# Editing a helical minibinder against a DjlA domain protein

The starting design was a 71-residue minibinder with two helices laid against its target, a co-chaperone DjlA N-terminal domain-containing protein from Fulvivirgaceae.

Target sequence: MDQISTMSQHYQCSLLYLVKLLIDVDGITDERELRALYLIRETEEISDAVFMAFEDKIRGMTEREVYDAAMSELQLCSSSEKLNVFALLYKMSEVDGRVDIKEIKLLLYAIKSAGVAFDEVVTRAKSTPSLVI

Starting design: SEEELRRAERELARRRRRYTAQFRREYRDLQGEEDEEEGGEGFEDALRFFLSLLDSILRRRLRRIRRRLRQ

Modelled complex:
């Protein structure tokens, strides 16, 4: 799997956990967020099987457990992988044109906890393709 | 119409100010123990990140409004 993907399994897992938390922060699922998630799955080469196994796994998890799992996986990622995770979350936050302070706070808190510089996330996000069609 | 676009721009500018004020009020939970005052380096970095994302969100909303009004 490592030869097909430039990113590790820890990257894929942390990304999926954090994207799911971000989408679920207000309890309302937006169609644009679901489309953006699908686009992320395509570009990051996350198979349907991997995604379905992920969804089955988190079904029995609390929001706190999902966050803790995400951060544990993230700590096993390289610096470049961490930046990519947060850049994609930044781009996901742009998708619906709504400002959700809880979403932005989750992202800020996760970035700080991961020991990643905010400026580097912004820089990487600006060079990351839009998730809005 | 141009009047509808200017109204939308004014509303978005008002929303930007409100969201920024809300962020400043709620900042304490984001910094924890790292920064003892609002004007520190940690606060400035967090504020820049918040504003970057806020501006990106509002810019995309305005772009959609402009596209709709051209049709």
């Amino acid at each position: 799997m490592d030869q097909i993907s430039t990113m590790s399994q820890h990257y894929q897992c942390s990304l999926l956990y954090l994207v799911k938390l971000l989408i679920d922060v207000d309890g309302i699922t937006d169609e644009r967020e679901l489309r953006a998630l699908y686009l992320i799955r395509e570009t990051e080469e996350i198979s349907d099987a991997v995604f379905m196994a992920f969804e089955d796994k988190i079904r029995g998890m609390t929001e706190r457990e999902v966050y803790d799992a995400a951060m544990s996986e993230l700590q096993l990622c390289s610096s470049s992988e961490k930046l990519n995770v947060f850049a994609l979350l930044y781009k996901m936050s742009e998708v619906d044109g709504r400002v959700d302070i809880k979403e932005i706070k989750l992202l800020l808190y996760a970035i700080k906890s991961a020991g990643v510089a905010f400026d580097e996330v912004v820089t990487r996000a600006k060079s990351t393709p839009s998730l809005v069609i | 119409s141009e009047e509808e676009l200017r109204r939308a721009e004014r509303e978005l500018a008002r929303r930007r100010r409100r969201y920024t004020a809300q962020f400043r009020r709620e900042y304490r939970d984001l910094q924890g123990e790292e920064d003892e005052e609002e004007g520190g380096e940690g606060f400035e970095d967090a504020l820049r990140f918040f504003l970057s994302l806020l501006d990106s969100i509002l810019r995309r909303r305005l772009r959609r409004i402009r596209r709709r009004l051209r049709q």

On the binder's second helix, Phe49, Phe50, Leu53, Leu54 and Ile57 covered a mostly nonpolar stretch of the target's helices and a neighboring loop, while Ser52 and Ser56 hydrogen-bonded to the target's Tyr90 and Glu94. The first helix lay along the target's Ile101 and Leu108 and formed salt bridges with its Lys105 and Lys112.

Every structure and binding outcome described here was computed, and none was measured in an experiment.

## Round 1: Position 64

Tyrosine in place of the binder's Arg64 left predicted binding essentially unchanged, and was not kept. The arginine had hydrogen-bonded to the backbone of the target's Val95, but also sat near the like-charged Arg32. Tyrosine made no lasting contact, so losing the bond and relieving the repulsion may have canceled out.

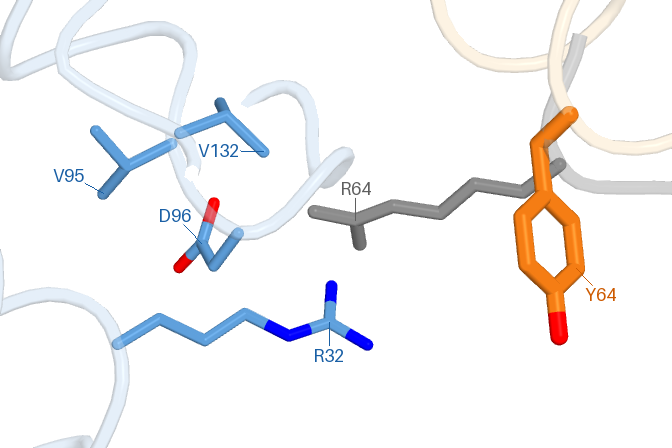
Tyrosine in place of Arg64 near the target's Arg32 and Val95, with the old side chain gray, the new one orange and target residues blue. Dashes in these pictures mark polar contacts in a single prediction; a bond that most other predictions lack is treated as absent in the text.

## Round 2: Position 49

With leucine in place of Phe49, the design was expected to be a weaker binder. The ring had filled a hydrophobic pocket lined by the target's Tyr90, Leu107, Leu108, Ile111, Phe118, Val121 and Val122. Leucine no longer reached Tyr90, Leu107 or Ile111, suggesting it was too small for the space.

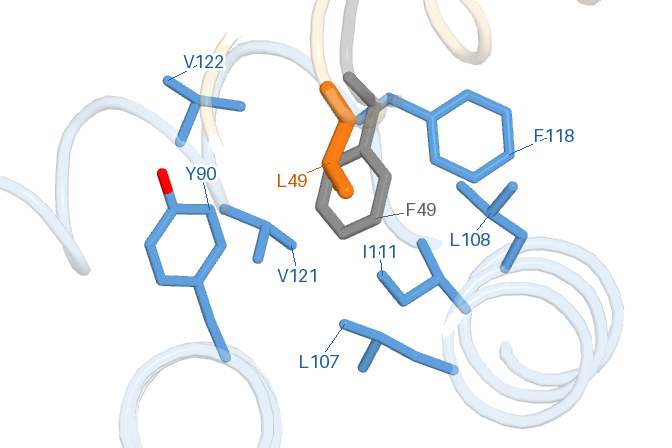
Leucine in place of Phe49 among the target's Tyr90, Leu107, Ile111 and Phe118.

## Round 3: Position 57

Valine in place of Ile57 reduced predicted binding. Isoleucine had rested on the target's loop at Gly97, Arg98 and Val99. The variant could not be placed reliably, so it is only an inference that the shorter side chain fell short of that loop.

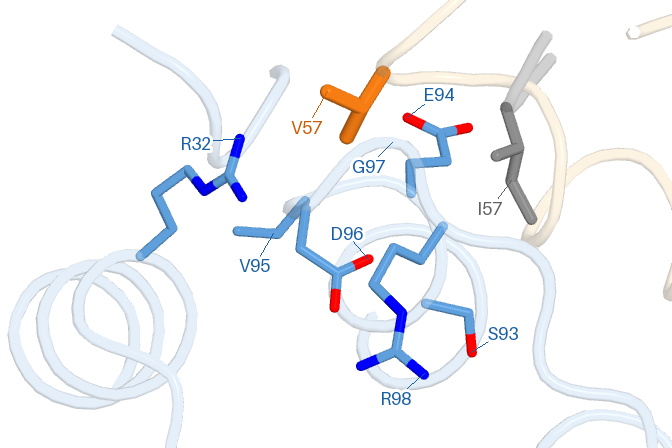
Valine in place of Ile57, laid onto the earlier design's pose, near the target's Glu94, Gly97 and Arg98.

## Round 4: Position 49

Glutamine in place of Phe49 was computed to be highly unfavorable, and no dependable binding pose emerged. A polar amide is costly to bury among nonpolar side chains, which may be why it fared even worse than leucine. The starting design remained the best so far.

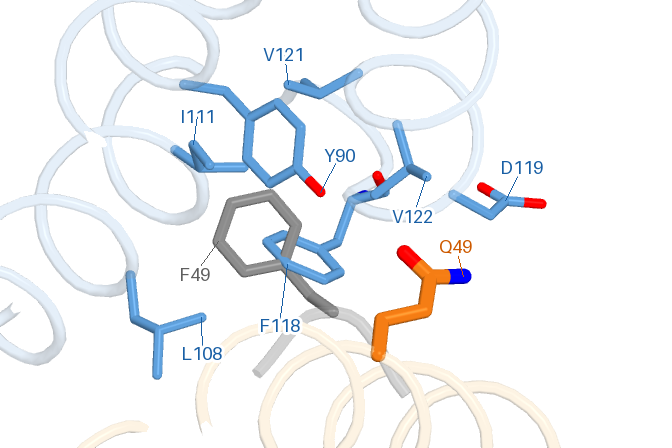
Glutamine in place of Phe49, with the target's Tyr90, Leu108, Ile111 and Phe118.

## Round 5: Position 46

Lysine in place of Ala46 made little difference to predicted binding and was dropped. Alanine had only grazed the target's Leu108 and Phe118. Lysine lay against both, but brought its charge near the target's Lys112, and the binder's Leu30, Ser56 and Arg61 lost contacts. The costs plausibly offset the added packing.

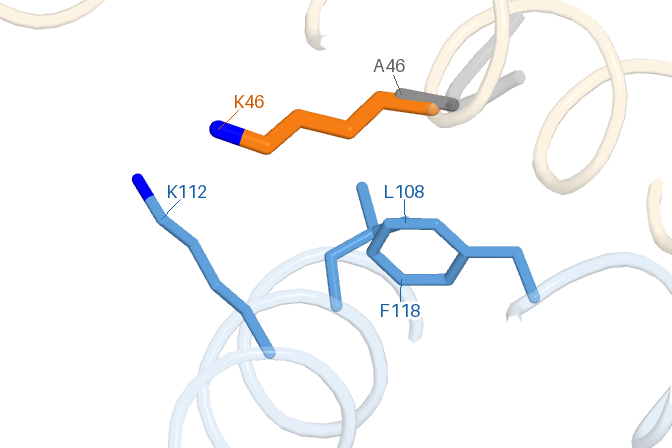
Lysine in place of Ala46 beside the target's Leu108, Lys112 and Phe118.

## Round 6: Positions 52 and 61

Leucine in place of Ser52, together with lysine in place of Arg61, made the design far less likely to bind, by the model. Serine had hydrogen-bonded to the target's Tyr90 and touched Val122, while arginine had bonded to the backbone of the target's Gly97. Leucine lacks a hydroxyl and lysine has less reach, but with the pose uncertain, neither edit could be singled out.

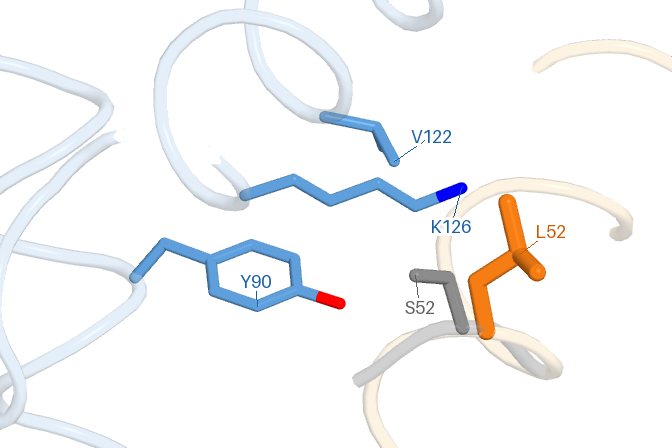
Leucine in place of Ser52 near the target's Tyr90, Val122 and Lys126.

## Round 7: Position 54

Arginine in place of Leu54 was predicted to destabilize the complex severely. Leucine had sat against the target's Val99, and the variant found no convincing pose. A long, charged side chain probably suited that nonpolar spot poorly.

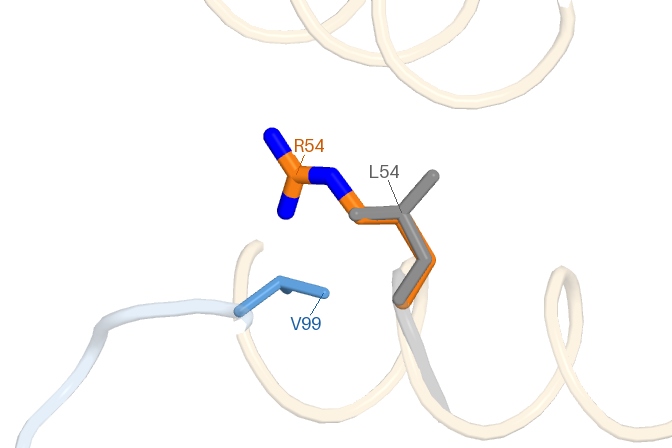
Arginine in place of Leu54 next to the target's Val99.

## Round 8: Position 15

Glutamate in place of Arg15 improved predicted binding, and this became the best design so far. Neither residue held a contact with the target, and elsewhere the binder's Leu30 and Ser56 lost some packing, so the contacts did not explain the gain. Easing charge repulsion along the binder's arginine-rich first helix was one possible cause.

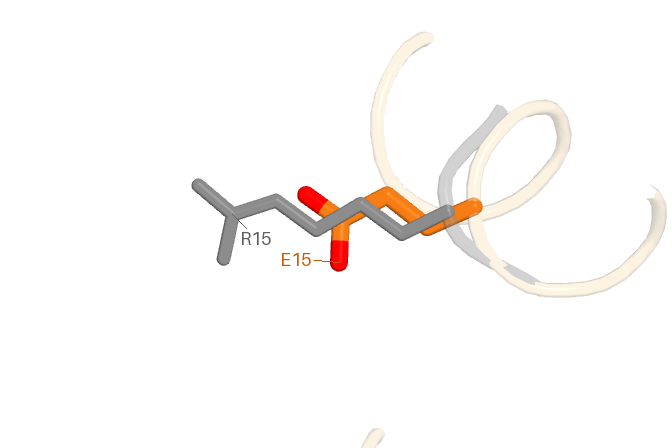
Glutamate in place of Arg15, with no target residue close enough to be drawn.

## Round 9: Positions 22 and 64

Glycine in place of Gln22, plus lysine in place of Arg64, gave what was expected to be a weaker binder. Glycine gave up glutamine's contact with the target's Ile101, and it also tends to loosen helices. Lysine preserved the like-charge pairing with the target's Arg32. Either edit could have contributed, and neither was kept.

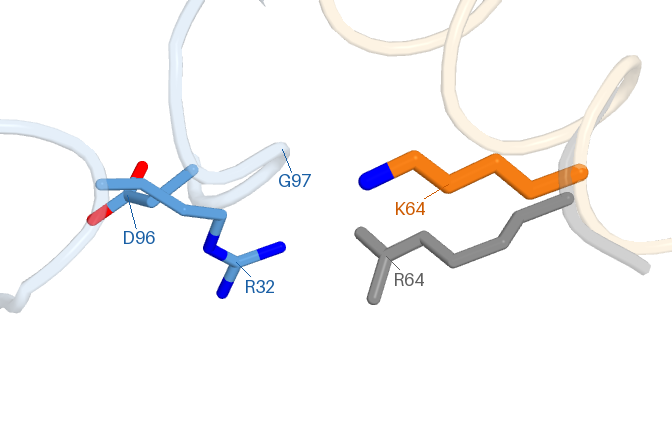
Lysine in place of Arg64 near the target's Arg32, Asp96 and Gly97.

## Round 10: Position 19

Predicted binding held about level with aspartate in place of Tyr19, and the edit was set aside. Tyrosine had covered the target's Val99 and Ile101, whereas aspartate touched only Val99. Meanwhile, the binder's Leu53 gained contact with the target's Glu94, and Arg64 no longer crowded the target's Arg32. Those shifts may have compensated for the lost ring.

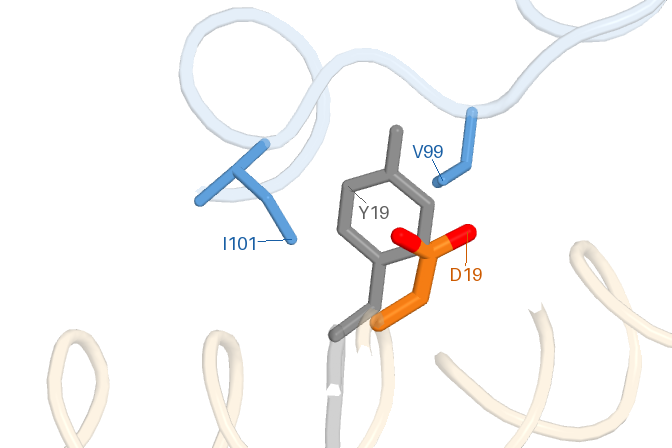
Aspartate in place of Tyr19 beside the target's Val99 and Ile101.

## Round 11: Position 54

Valine in place of Leu54 was computed to be roughly neutral, so leucine stayed. The smaller residue still met the target's Val99, and the binder's Leu58 now joined it there. Unlike arginine, valine kept the patch nonpolar, which probably made it tolerable.

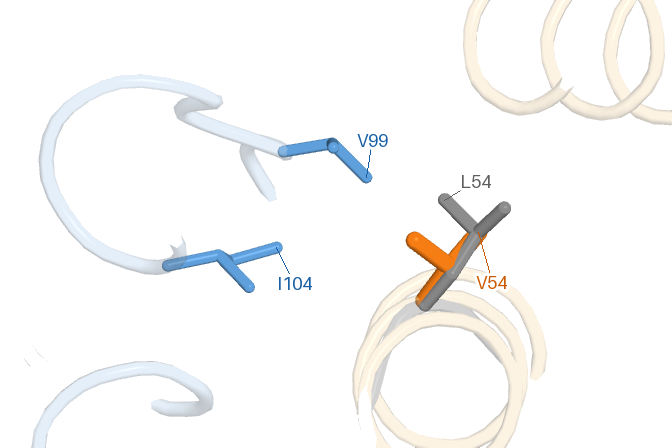
Valine in place of Leu54, with the target's Val99 and Ile104.

## Round 12: Positions 30 and 64

Phenylalanine in place of Leu30 and tyrosine in place of Arg64 were together predicted to stabilize the complex, and both were carried forward. Leucine had by now been only brushing the target's Lys105 and Tyr109, while phenylalanine settled against Lys105. Tyrosine traded arginine's repulsion for packing against the target's Arg32 and Val132, and hydrogen-bonded to the Val95 backbone.

The same tyrosine had been neutral in round 1, without Glu15 or Phe30. Its contacts seemed to depend on context, and the gain could not be assigned to either edit alone.

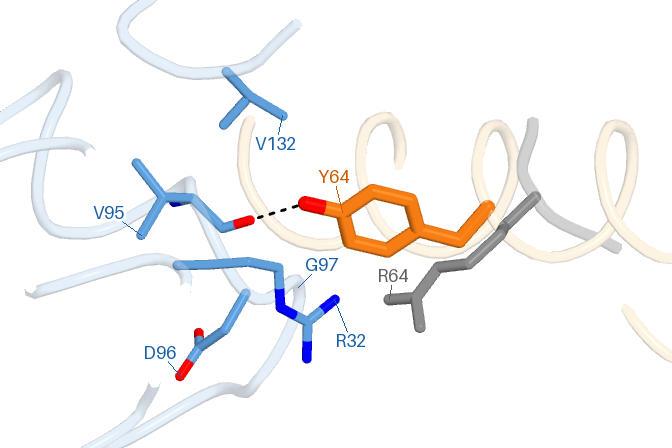
Tyrosine in place of Arg64 among the target's Arg32, Val95, Asp96 and Val132.

## Round 13: Position 54

Isoleucine in place of Leu54 lowered predicted binding relative to the best design so far. It kept the contact with the target's Val99 and added Ile104, while the binder's Gln31 gained a backbone hydrogen bond to the target's Lys112. These contacts did not account for the decline. Nor did branching near the backbone, since valine shares that feature and had been tolerated in an earlier design.

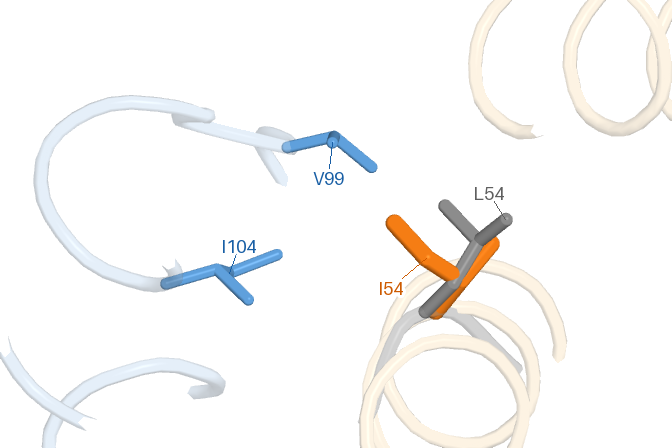
Isoleucine in place of Leu54 near the target's Val99 and Ile104.

## Round 14: Positions 22 and 50

With histidine in place of Gln22 and leucine in place of Phe50, the design was expected to be a much weaker binder. Histidine pressed on the target's Ile101, which glutamine had only skimmed in the best design so far. Leucine kept the target's Ile104 but lost the ring's contact with Ile101, and the binder's Phe30 came away from the target's Lys105. Losing the ring was a plausible cause, though the edits were not tested separately.

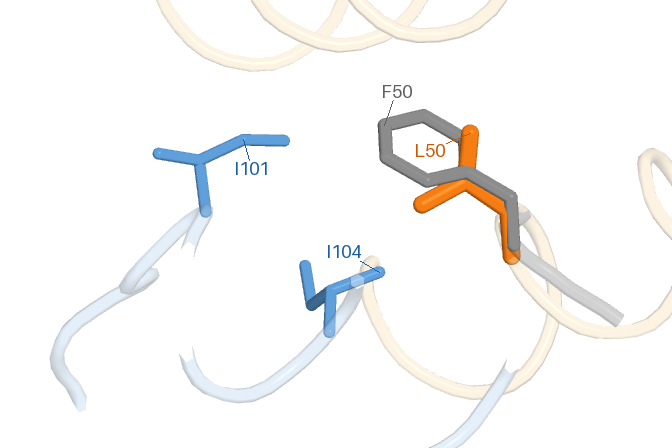
Leucine in place of Phe50 beside the target's Ile101 and Ile104.

## Round 15: Position 60

Valine in place of Arg60 was computed to be favorable and gave a new best design so far. Arginine had formed a salt bridge with the target's Glu94 at the start, but by this stage merely leaned on Gly97 and Val132. Valine kept those contacts and added packing against Glu94, while the binder's Arg67 gained a hydrogen bond to the backbone of the target's Ile133. A compact side chain may have let this end of the helix sit more snugly.

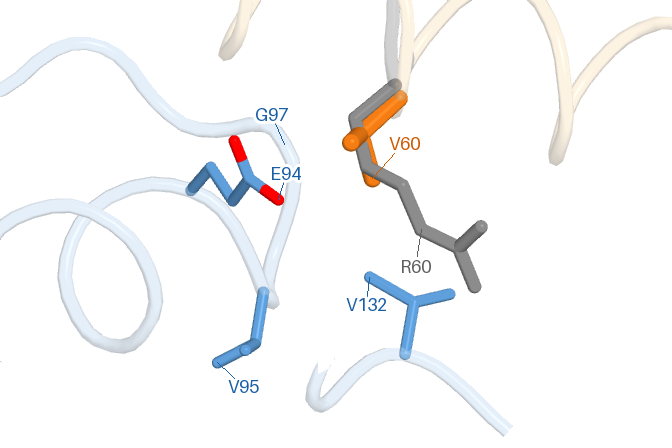
Valine in place of Arg60 among the target's Glu94, Gly97 and Val132.

## Round 16: Positions 9 and 47

Lysine in place of Glu9 and phenylalanine in place of Leu47 left predicted binding about where it was, and neither was retained. These positions made no consistent contact with the target before or after, which fitted the lack of effect.

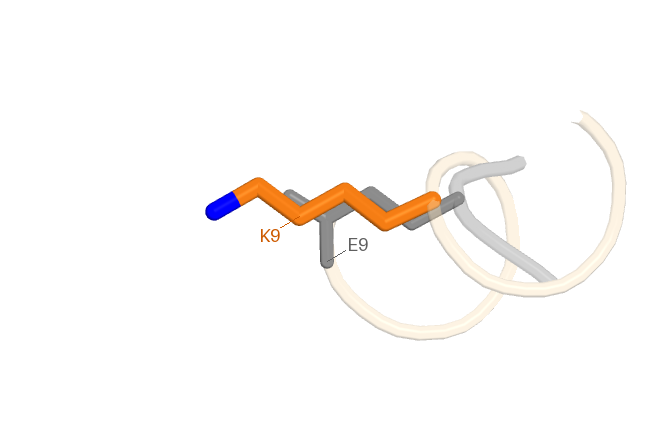
Lysine in place of Glu9, with no target residue near enough to be drawn.

## Round 17: Position 46

By the model, serine in place of Ala46 made the design about as likely to bind as before, so alanine remained. Alanine had been resting on the target's Phe118, whereas serine only brushed Phe118 and Leu108. With lysine also tolerated earlier, this position at the pocket's rim appeared undemanding.

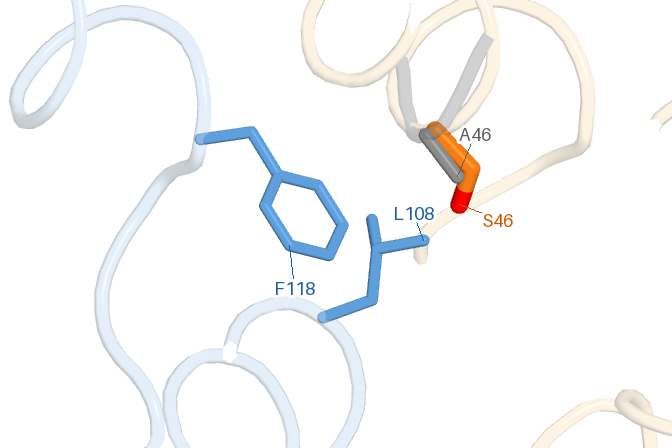
Serine in place of Ala46 near the target's Leu108 and Phe118.

## Round 18: Position 31

Methionine in place of Gln31 brought no clear change in predicted binding and was not adopted. Glutamine had no stable contact, and methionine only just reached the target's Lys112, probably too lightly to matter.

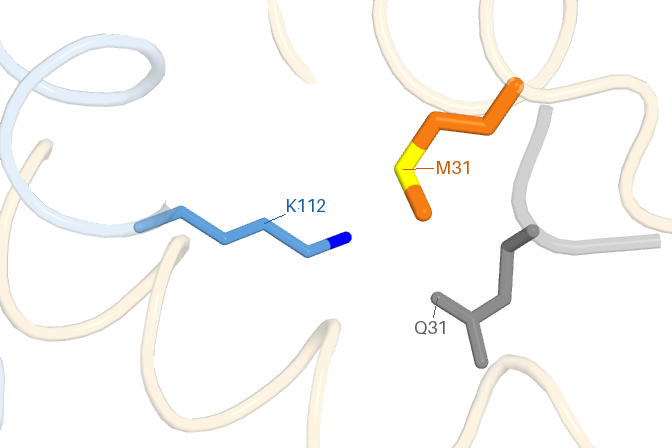
Methionine in place of Gln31 near the target's Lys112, with the old binder laid onto the new pose.

## The final design and what the target wants

The best design overall came from round 15 and carried Glu15, Phe30, Val60 and Tyr64. It was expected to be a far stronger binder than the start, and its interface was modelled with confidence.

Final design: SEEELRRAERELARERRRYTAQFRREYRDFQGEEDEEEGGEGFEDALRFFLSLLDSILRVRLRYIRRRLRQ

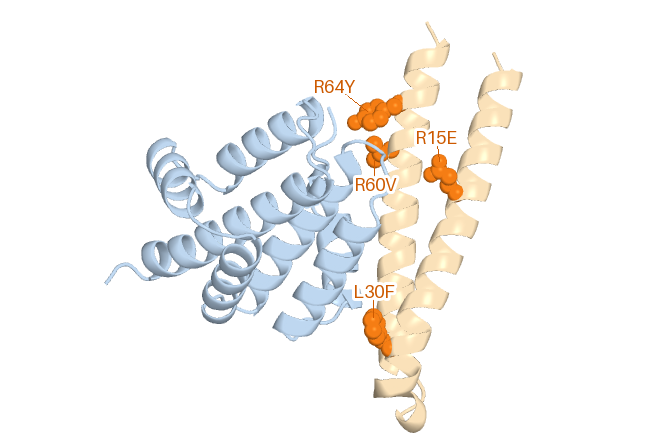
The final complex, with the target pale blue, the binder pale orange and the side chains that differ from the start as orange spheres.

The predictions favored an interface carried by the binder's second helix. Position 49 needed a large hydrophobic side chain, with phenylalanine filling the pocket between the target's Tyr90 and Phe118. Leucine at 54 and isoleucine at 57 suited the target's Gly97–Val99 loop. The binder's Phe50, Ser52 and Arg61 also looked worth preserving, although each was changed only in a pair. Its Leu53 and Ser56, against the target's Tyr90, were never edited.

Farther along that helix, the predictions favored compact valine at 60 and, in combination with Phe30, tyrosine at 64 beside the target's Arg32. Phe30 itself held no steady contact in the final model. Glutamate was preferred to arginine at 15, away from the interface, while positions 19, 31 and 46 tolerated the substitutions tried.

The edits to avoid, by the model, were a smaller or polar residue at 49, arginine or isoleucine at 54, and a shorter side chain at 57.